Scientist: The target is ribosomal-protein-alanine N-acetyltransferase from Prosthecochloris.

Target sequence: MNFSGGSGKEDADEASGLLGMRRAELADLGFLCDLEQQAFTSDLISSRSWRRFITLGRVFVCEAAAARCAAAVLLTRKGSAKSRLYSFAVDPAMRGKGVGYRCLRQLLILELNSGRTVVKLEVSERNSAALALYRKAGFKEVDRREGYYQDGTSAIRMSLDLSCFS

Starting nanobody: QVQLQESGGGLVQPGGSLRLSCAASGRISEDYNMSWFRQAPGKEREFVAVALRDDGATFYADSVQGRFTVSRDDAKNTVYLQMNSLKPEDTAVYYCAISEFPFRRASIDYWGQGTQVTVSS

This is the structural model for those sequences.
């Protein structure tokens, strides 16, 4: 029985069983740099900073059917119940298939199981796809830094209360 | 409500060194990090360095990696920037900054007044 989208699909339970978050390793660096380049136009994380984040265990990779499809960088202060999602990016080739939302949910479940009660993030107002994704996951806008960039682009701050997450 | 005071700027010849410091007064949430940014004439303010509060991990802009060292003293709510092997391209106003998300200018909640660093032969 096949559950992948469309006729001739592979077993959806098997593909779903392969969808999950794992900690990134240095071998993921090329994927992470490429993904960031495709997802962001400014404030790119340097290769050295990526290596540092990976070594510190702050980077997670989401895999679907042996393919890396998304990545996240978390900044979580020791002893805090708050988690800060610094970066979340989905491989453009995997968009439109619900993969971004499923990966985000896996990350939120990971944070909930780690004892976090809140996840915070910042996103450009121009990133309508990410905004839609975060709103679908239950994130609420809590602040906005209007006109911050010279081009008038705002940074939108969002928060999700994990105690209400289901 | 948080006030930031930078010091240590000045005029230095290429190859020279300066040490900046920034002290924060008032209450600072444990979720905040203190970082350094700079703004050269005619350019946007850009990230320079941060020492993350939780584990002390340091991050640098590529242009200063290996030449600048950031450190902090949590007891004094103070961050430092040791700048070695200075180049004319390092000429800028250096700003202390506080935020939960330290790498992006748009994410900064509080800025210091800035201190001028001039590297000139």

Colleague: All structures here are models, and whether a substitution strengthens, weakens or maintains binding is computed rather than measured.

Scientist: Numbering each chain sequentially, what is the expected outcome of changing the binder's aspartate 54 to arginine and threonine 58 to glutamine, both in CDR2?

Colleague: Probably diminished binding, so the starting design remains the running best. Arg54 gives up a salt bridge to the target's Arg77 and sits near another positive charge, the target's Arg58. Binder position 58 only grazes the target either way. Repulsion is plausible, but this step doesn't separate the substitutions.

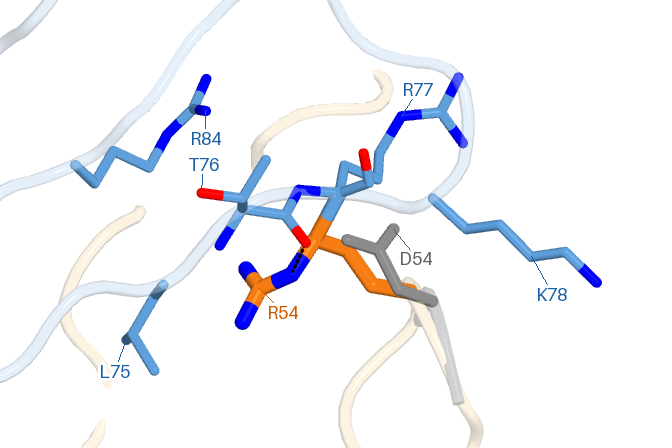
Aspartate 54 to arginine near the target's Thr76 and Arg77, with the old side chain gray, the new one orange and target residues blue. Throughout, dashed lines are the polar contacts of just the one model drawn; the text counts only contacts that most of the models share.

Scientist: Would swapping in aspartate 55 to glutamine, also in CDR2, improve our hit?

Colleague: No, it's a predicted setback. Asp55 forms a salt bridge with the target's Arg58, whereas neutral glutamine finds no stable partner. In this pose, the charge appears useful.

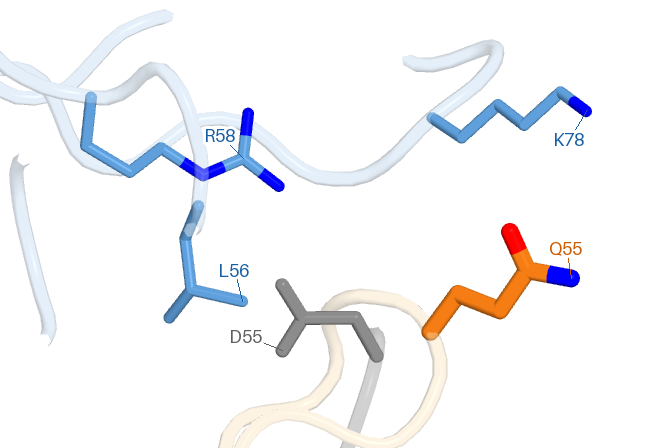
Aspartate 55 to glutamine beside the target's Arg58.

Scientist: Will the target be bound less tightly after tyrosine 32 to aspartate in CDR1 and glutamate 100 to tryptophan in CDR3?

Colleague: No, more tightly, by prediction, and this becomes the running best. Tyr32 has no lasting contact, but Asp32 pairs with the target's Arg145 and Arg157. Trp100 trades a salt bridge to the target's Lys120 for broad packing across strand residues Arg84, Tyr86, Lys120, Leu121, Glu122 and Arg157. The pose shifts, and the binder's Glu30 and Asp31 now pair with Lys120. Either substitution could be contributing.

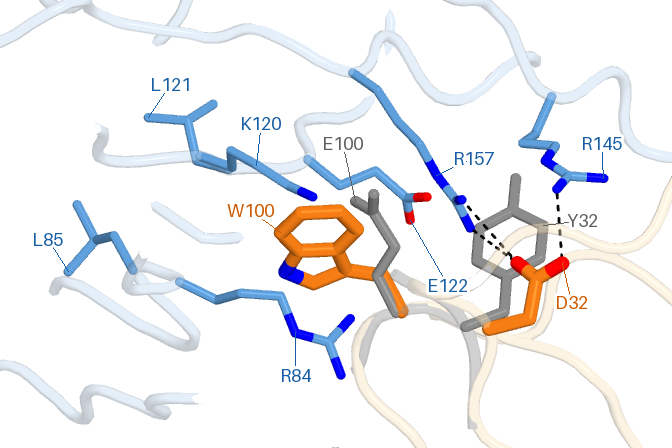
Glutamate 100 to tryptophan and tyrosine 32 to aspartate near the target's Lys120, Arg145 and Arg157, with the old binder laid onto the new pose.

Scientist: Relative to the running best, is phenylalanine 59 to leucine, in CDR2, tighter or looser?

Colleague: Much looser in the model. Phe59 rests against Ser49, Arg52 and Phe53 on a target helix. Leucine loses Arg52, the pose moves, and several CDR1 salt bridges break. Hydrophobicity alone seems insufficient without the broad, flat ring.

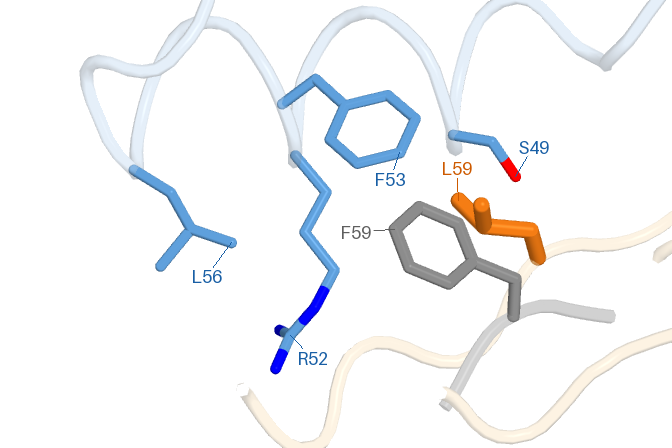
Phenylalanine 59 to leucine against the target's Ser49, Arg52 and Phe53.

Scientist: What outcome is expected from phenylalanine 59 to arginine?

Colleague: Probably greatly diminished binding. The model cannot place this variant reliably, so there are no new contacts to interpret. Replacing the ring with a positive charge near the target's Arg52 could be unfavorable, but that is an inference.

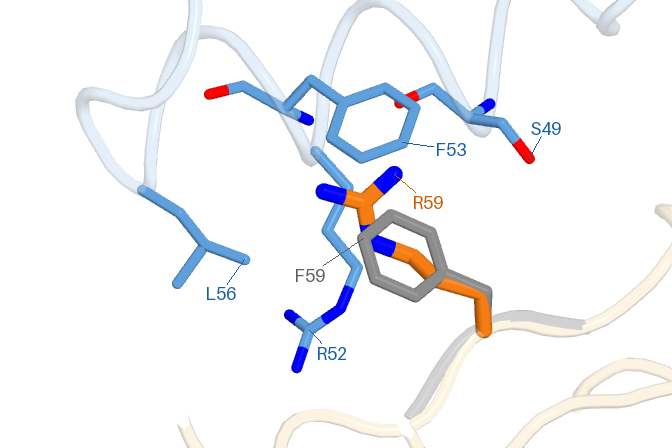
Phenylalanine 59 to arginine near the target's Arg52 and Phe53, with the variant laid onto the earlier pose.

Scientist: Would changing tryptophan 100 to glutamate, while keeping Asp32, improve our hit?

Colleague: No, a large setback is predicted. Glutamate regains its salt bridge with the target's Lys120, but the broad packing disappears. The pose shifts and the binder's Asp32 loses the target's Arg145. This step isolates Trp100, which appears to hold the arrangement together.

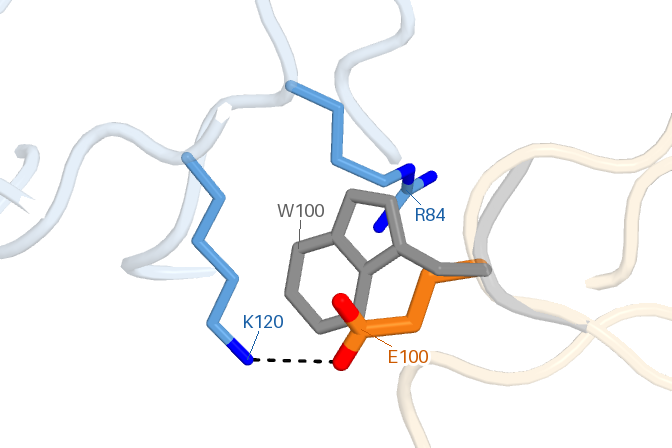
Tryptophan 100 to glutamate near the target's Arg84 and Lys120, with the old binder laid onto the new pose.

Scientist: Will binding be less tight after aspartate 109 to glutamate in CDR3?

Colleague: No, it's predicted to be tighter, and we carry it forward. Asp109 pairs with the target's Arg157 but lies close to its negative Glu122. Glu109 keeps that bridge, adds one to Arg145, packs against Arg145 and Tyr148, and no longer crowds Glu122. The extra methylene seems to position the same charge better.

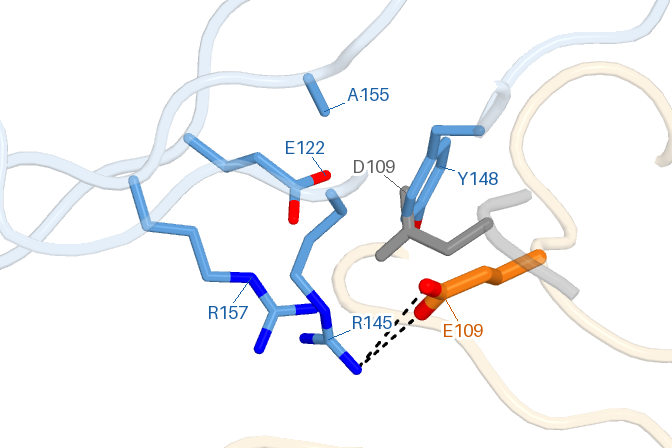
Aspartate 109 to glutamate among the target's Glu122, Arg145, Tyr148 and Arg157.

Scientist: Compared with the running best, is phenylalanine 103 to tyrosine, in CDR3, tighter or looser?

Colleague: Looser, the model suggests. Phe103 touches the target's Ile45 and Phe53, while tyrosine keeps only Ile45. A hydroxyl may be awkward to accommodate on this nonpolar patch.

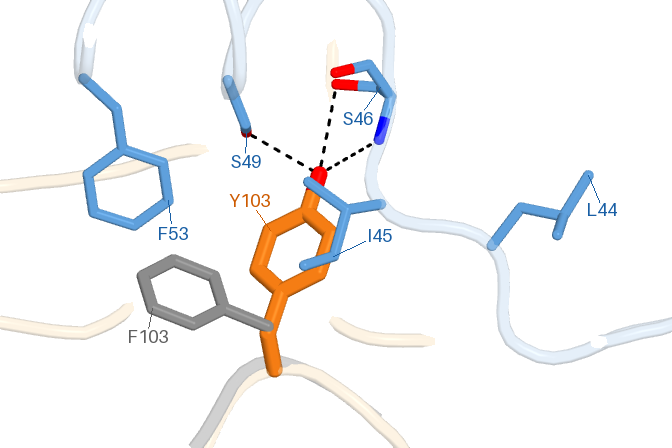
Phenylalanine 103 to tyrosine beside the target's Ile45 and Phe53.

Scientist: What should we expect from glycine 56 to aspartate in CDR2?

Colleague: Probably improved binding, making this the running best. Glycine has no steady partner, whereas aspartate forms a salt bridge with Lys78 in a target loop. The binder's Asp55 also gains a backbone hydrogen bond with the target's Thr76, though its Asp54 loses one with Lys78. An acid seems to suit this positively charged loop.

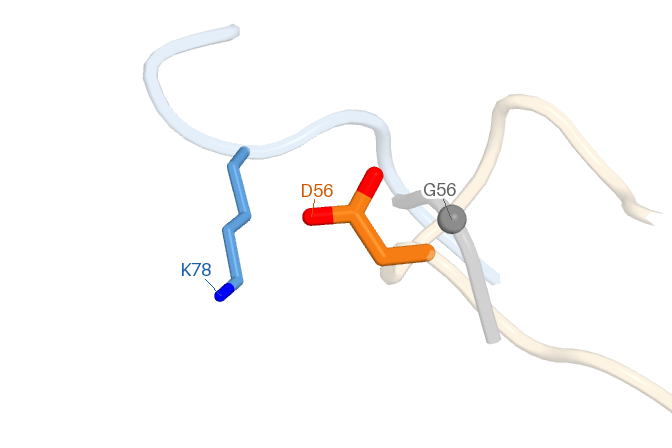
Glycine 56 to aspartate beside the target's Lys78.

Scientist: Would we improve our hit with arginine 105 to lysine in CDR3?

Colleague: No, it's predicted to be a lateral change, so Arg105 stays. Both residues lie against the target's Asp43 and hydrogen-bond to it through their own backbone. Arginine's particular tip appears unnecessary for that.

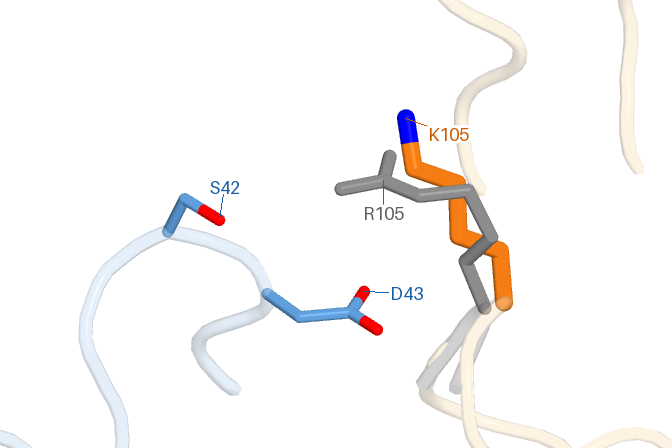
Arginine 105 to lysine next to the target's Asp43.

Scientist: Will the target be held less tightly after aspartate 55 to lysine?

Colleague: No, about equally tightly in the prediction, and Asp55 stays. Lysine loses a hydrogen bond to the target's Thr76 and packing on Leu75, but preserves the backbone bond with Thr76. Asp55 no longer pairs with the target's Arg58 in the running best, which may explain why losing its charge matters less than in the glutamine step.

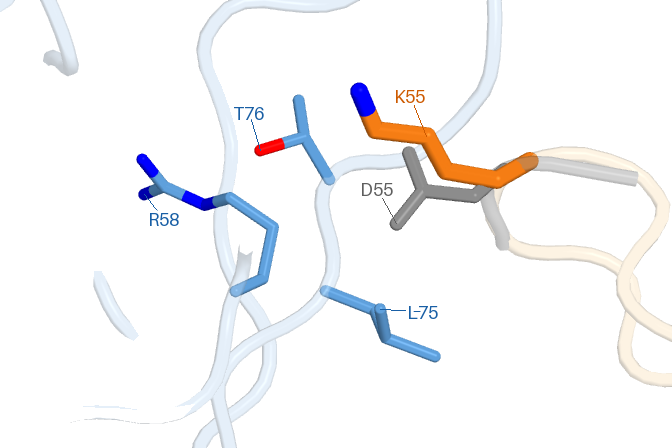
Aspartate 55 to lysine near the target's Arg58, Leu75 and Thr76.

Scientist: Against the running best, is aspartate 32 to tyrosine together with arginine 105 to alanine tighter or looser?

Colleague: Far looser, as modelled. Tyr32 replaces salt bridges to the target's Arg145 and Arg157 with a hydrogen bond to Arg157. Ala105 keeps its backbone bond to the target's Asp43 but loses the packing. The missing acid is a plausible cause, though neither substitution is tested alone.

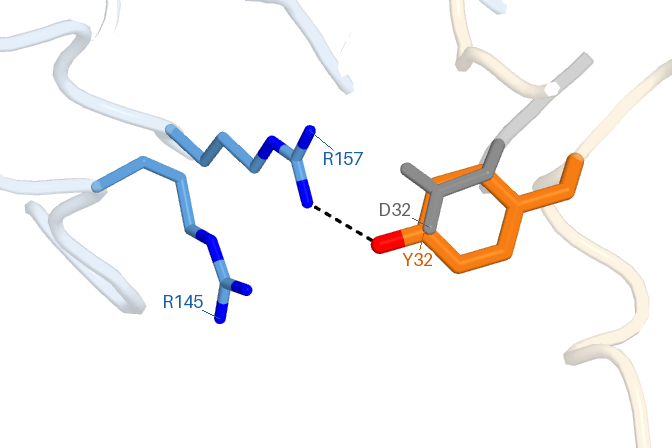
Aspartate 32 to tyrosine near the target's Arg145 and Arg157.

Scientist: What is the expected outcome of aspartate 31 to serine in CDR1 plus phenylalanine 59 to alanine?

Colleague: Probably much weaker binding. Ser31 offers only hydrogen bonds where aspartate has salt bridges to the target's Arg84 and Lys120. Ala59 retains the target's Phe53 but loses Ser49 and Arg52, and the pose shifts. That fits the other replacements of Phe59, although serine may share the blame.

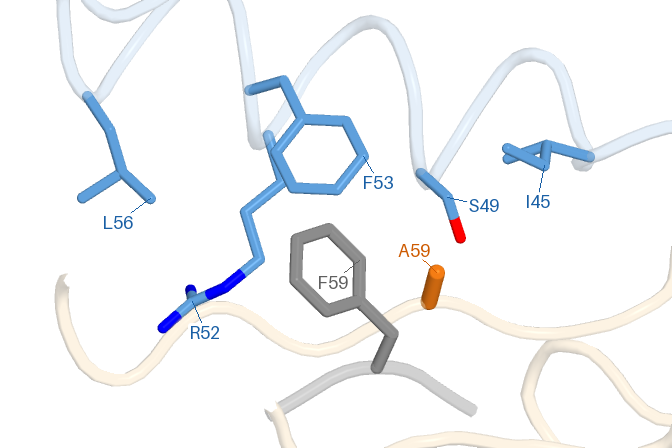
Phenylalanine 59 to alanine facing the target's Ser49, Arg52 and Phe53.

Scientist: Would the variant with phenylalanine 101 to tyrosine, in CDR3, improve our hit?

Colleague: No, the prediction is a setback. Phe101 nestles against the target's Ile45, Phe53 and Tyr86. Tyrosine keeps only Tyr86, which the binder's neighboring Trp100 stops touching. As at position 103, the hydroxyl seems to disturb nonpolar packing.

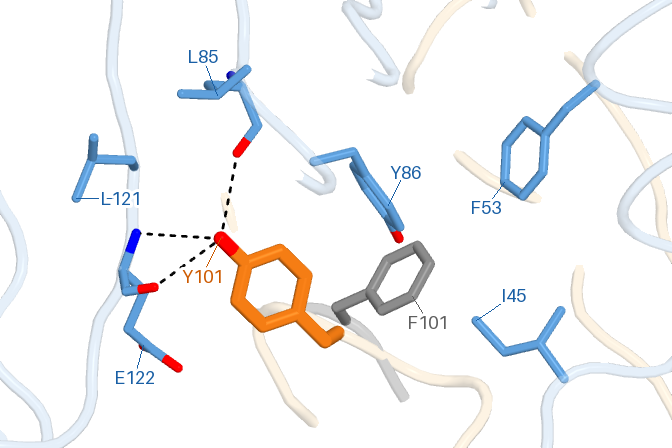
Phenylalanine 101 to tyrosine among the target's Ile45, Phe53 and Tyr86.

Scientist: With Glu109 and Asp56 now present, will binding be less tight after tryptophan 100 to glutamate?

Colleague: Yes, it's predicted to be far less tight. Only a salt bridge to the target's Lys120 replaces the ring's packing across the strands, and the pose moves again. The acids at 56 and 109 apparently cannot compensate.

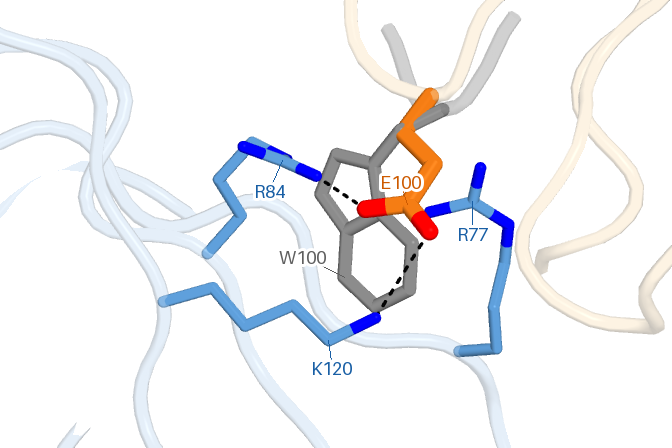
Tryptophan 100 to glutamate near the target's Arg77, Arg84 and Lys120, with the old binder laid onto the new pose.

Scientist: Is arginine 53 to glutamine, in CDR2, tighter or looser than the running best?

Colleague: Looser, according to the model. The binder's Arg53 packs against the target's Arg77 despite their like charges, and glutamine makes a hydrogen bond instead. That looks favorable, so local contacts don't readily explain the result. Elsewhere, the binder's Phe101 loses the target's Phe53 and its Phe103 loses Ile45, which may outweigh the relief.

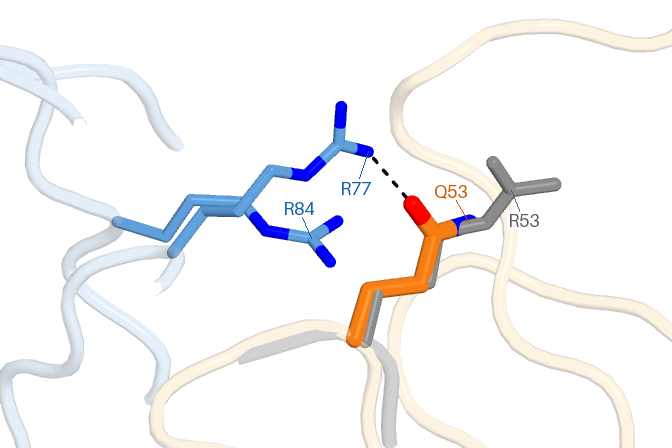
Arginine 53 to glutamine near the target's Arg77 and Arg84.

Scientist: What do we expect from aspartate 31 to tyrosine?

Colleague: Probably diminished binding. Tyrosine packs on the target's Lys120 and Arg157 but forfeits the salt bridges to Arg84 and Lys120. Charge seems more valuable than bulk here, consistent with the serine variant.

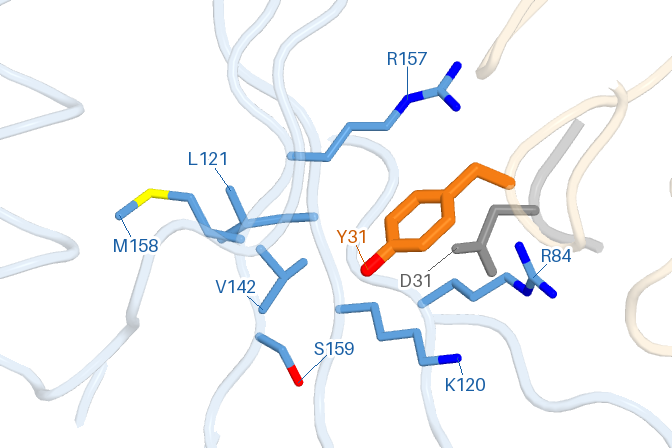
Aspartate 31 to tyrosine near the target's Arg84, Lys120 and Arg157.

Scientist: Would leucine 52 to proline in CDR2 with arginine 104 to tyrosine in CDR3 improve our hit?

Colleague: No, it's a large predicted setback. Pro52 packs on the target's Leu75, which leucine only brushes, but the binder's Asp55 loses its backbone bond to Thr76. Tyr104 still lies against the target's Phe40, Asp43 and Ile45 and adds Leu44, yet a hydrogen bond replaces the salt bridge to Glu36. A constrained loop, the lost charge or both could be responsible.

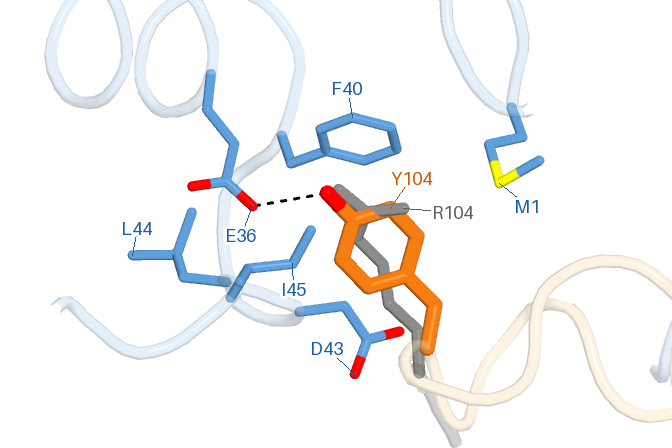
Arginine 104 to tyrosine among the target's Glu36, Phe40, Asp43 and Ile45.

Scientist: Which design comes out best overall?

Colleague: The one combining tyrosine 32 to aspartate, glycine 56 to aspartate, glutamate 100 to tryptophan and aspartate 109 to glutamate. It is predicted to bind far better than the start, with a confidently modelled interface.

Its sequence is: QVQLQESGGGLVQPGGSLRLSCAASGRISEDDNMSWFRQAPGKEREFVAVALRDDDATFYADSVQGRFTVSRDDAKNTVYLQMNSLKPEDTAVYYCAISWFPFRRASIEYWGQGTQVTVSS

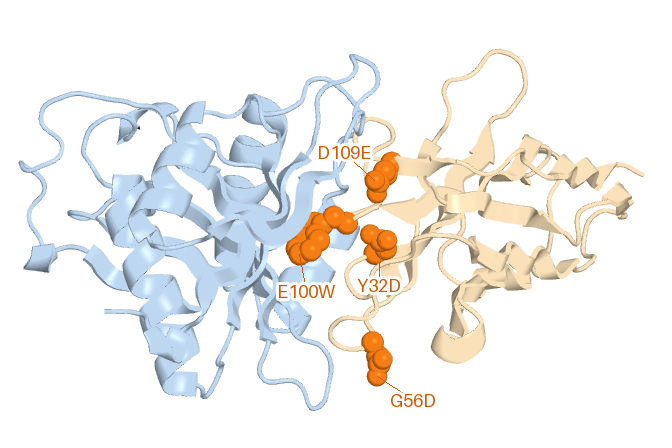
The whole final complex, with the target pale blue, the binder pale orange and side chains that differ from the start as orange spheres.

Scientist: So what does this target want from a binder?

Colleague: The predictions favor aromatic anchors supported by well-placed acids. Binder Trp100 covers the target's strands around Tyr86 and Lys120, Phe59 lies on its helix at Arg52 and Phe53, and Phe101 and Phe103 meet the nonpolar patch of Ile45 and Phe53.

Among the acids, they favor binder Asp31 facing the target's Arg84 and Lys120, Asp56 facing Lys78, and Glu109 reaching Arg145 and Arg157. Binder Asp32, Asp54 and Arg104 also make salt bridges that look worth keeping, though they are only changed in paired substitutions. Lysine is tolerated at binder positions 55 and 105.

The predictions argue against giving up the rings at binder positions 59 and 100, adding hydroxyls at 101 or 103, and removing the charge at 31. They also favor keeping the binder's Arg53, so a nearby like charge is not reason enough to replace a residue.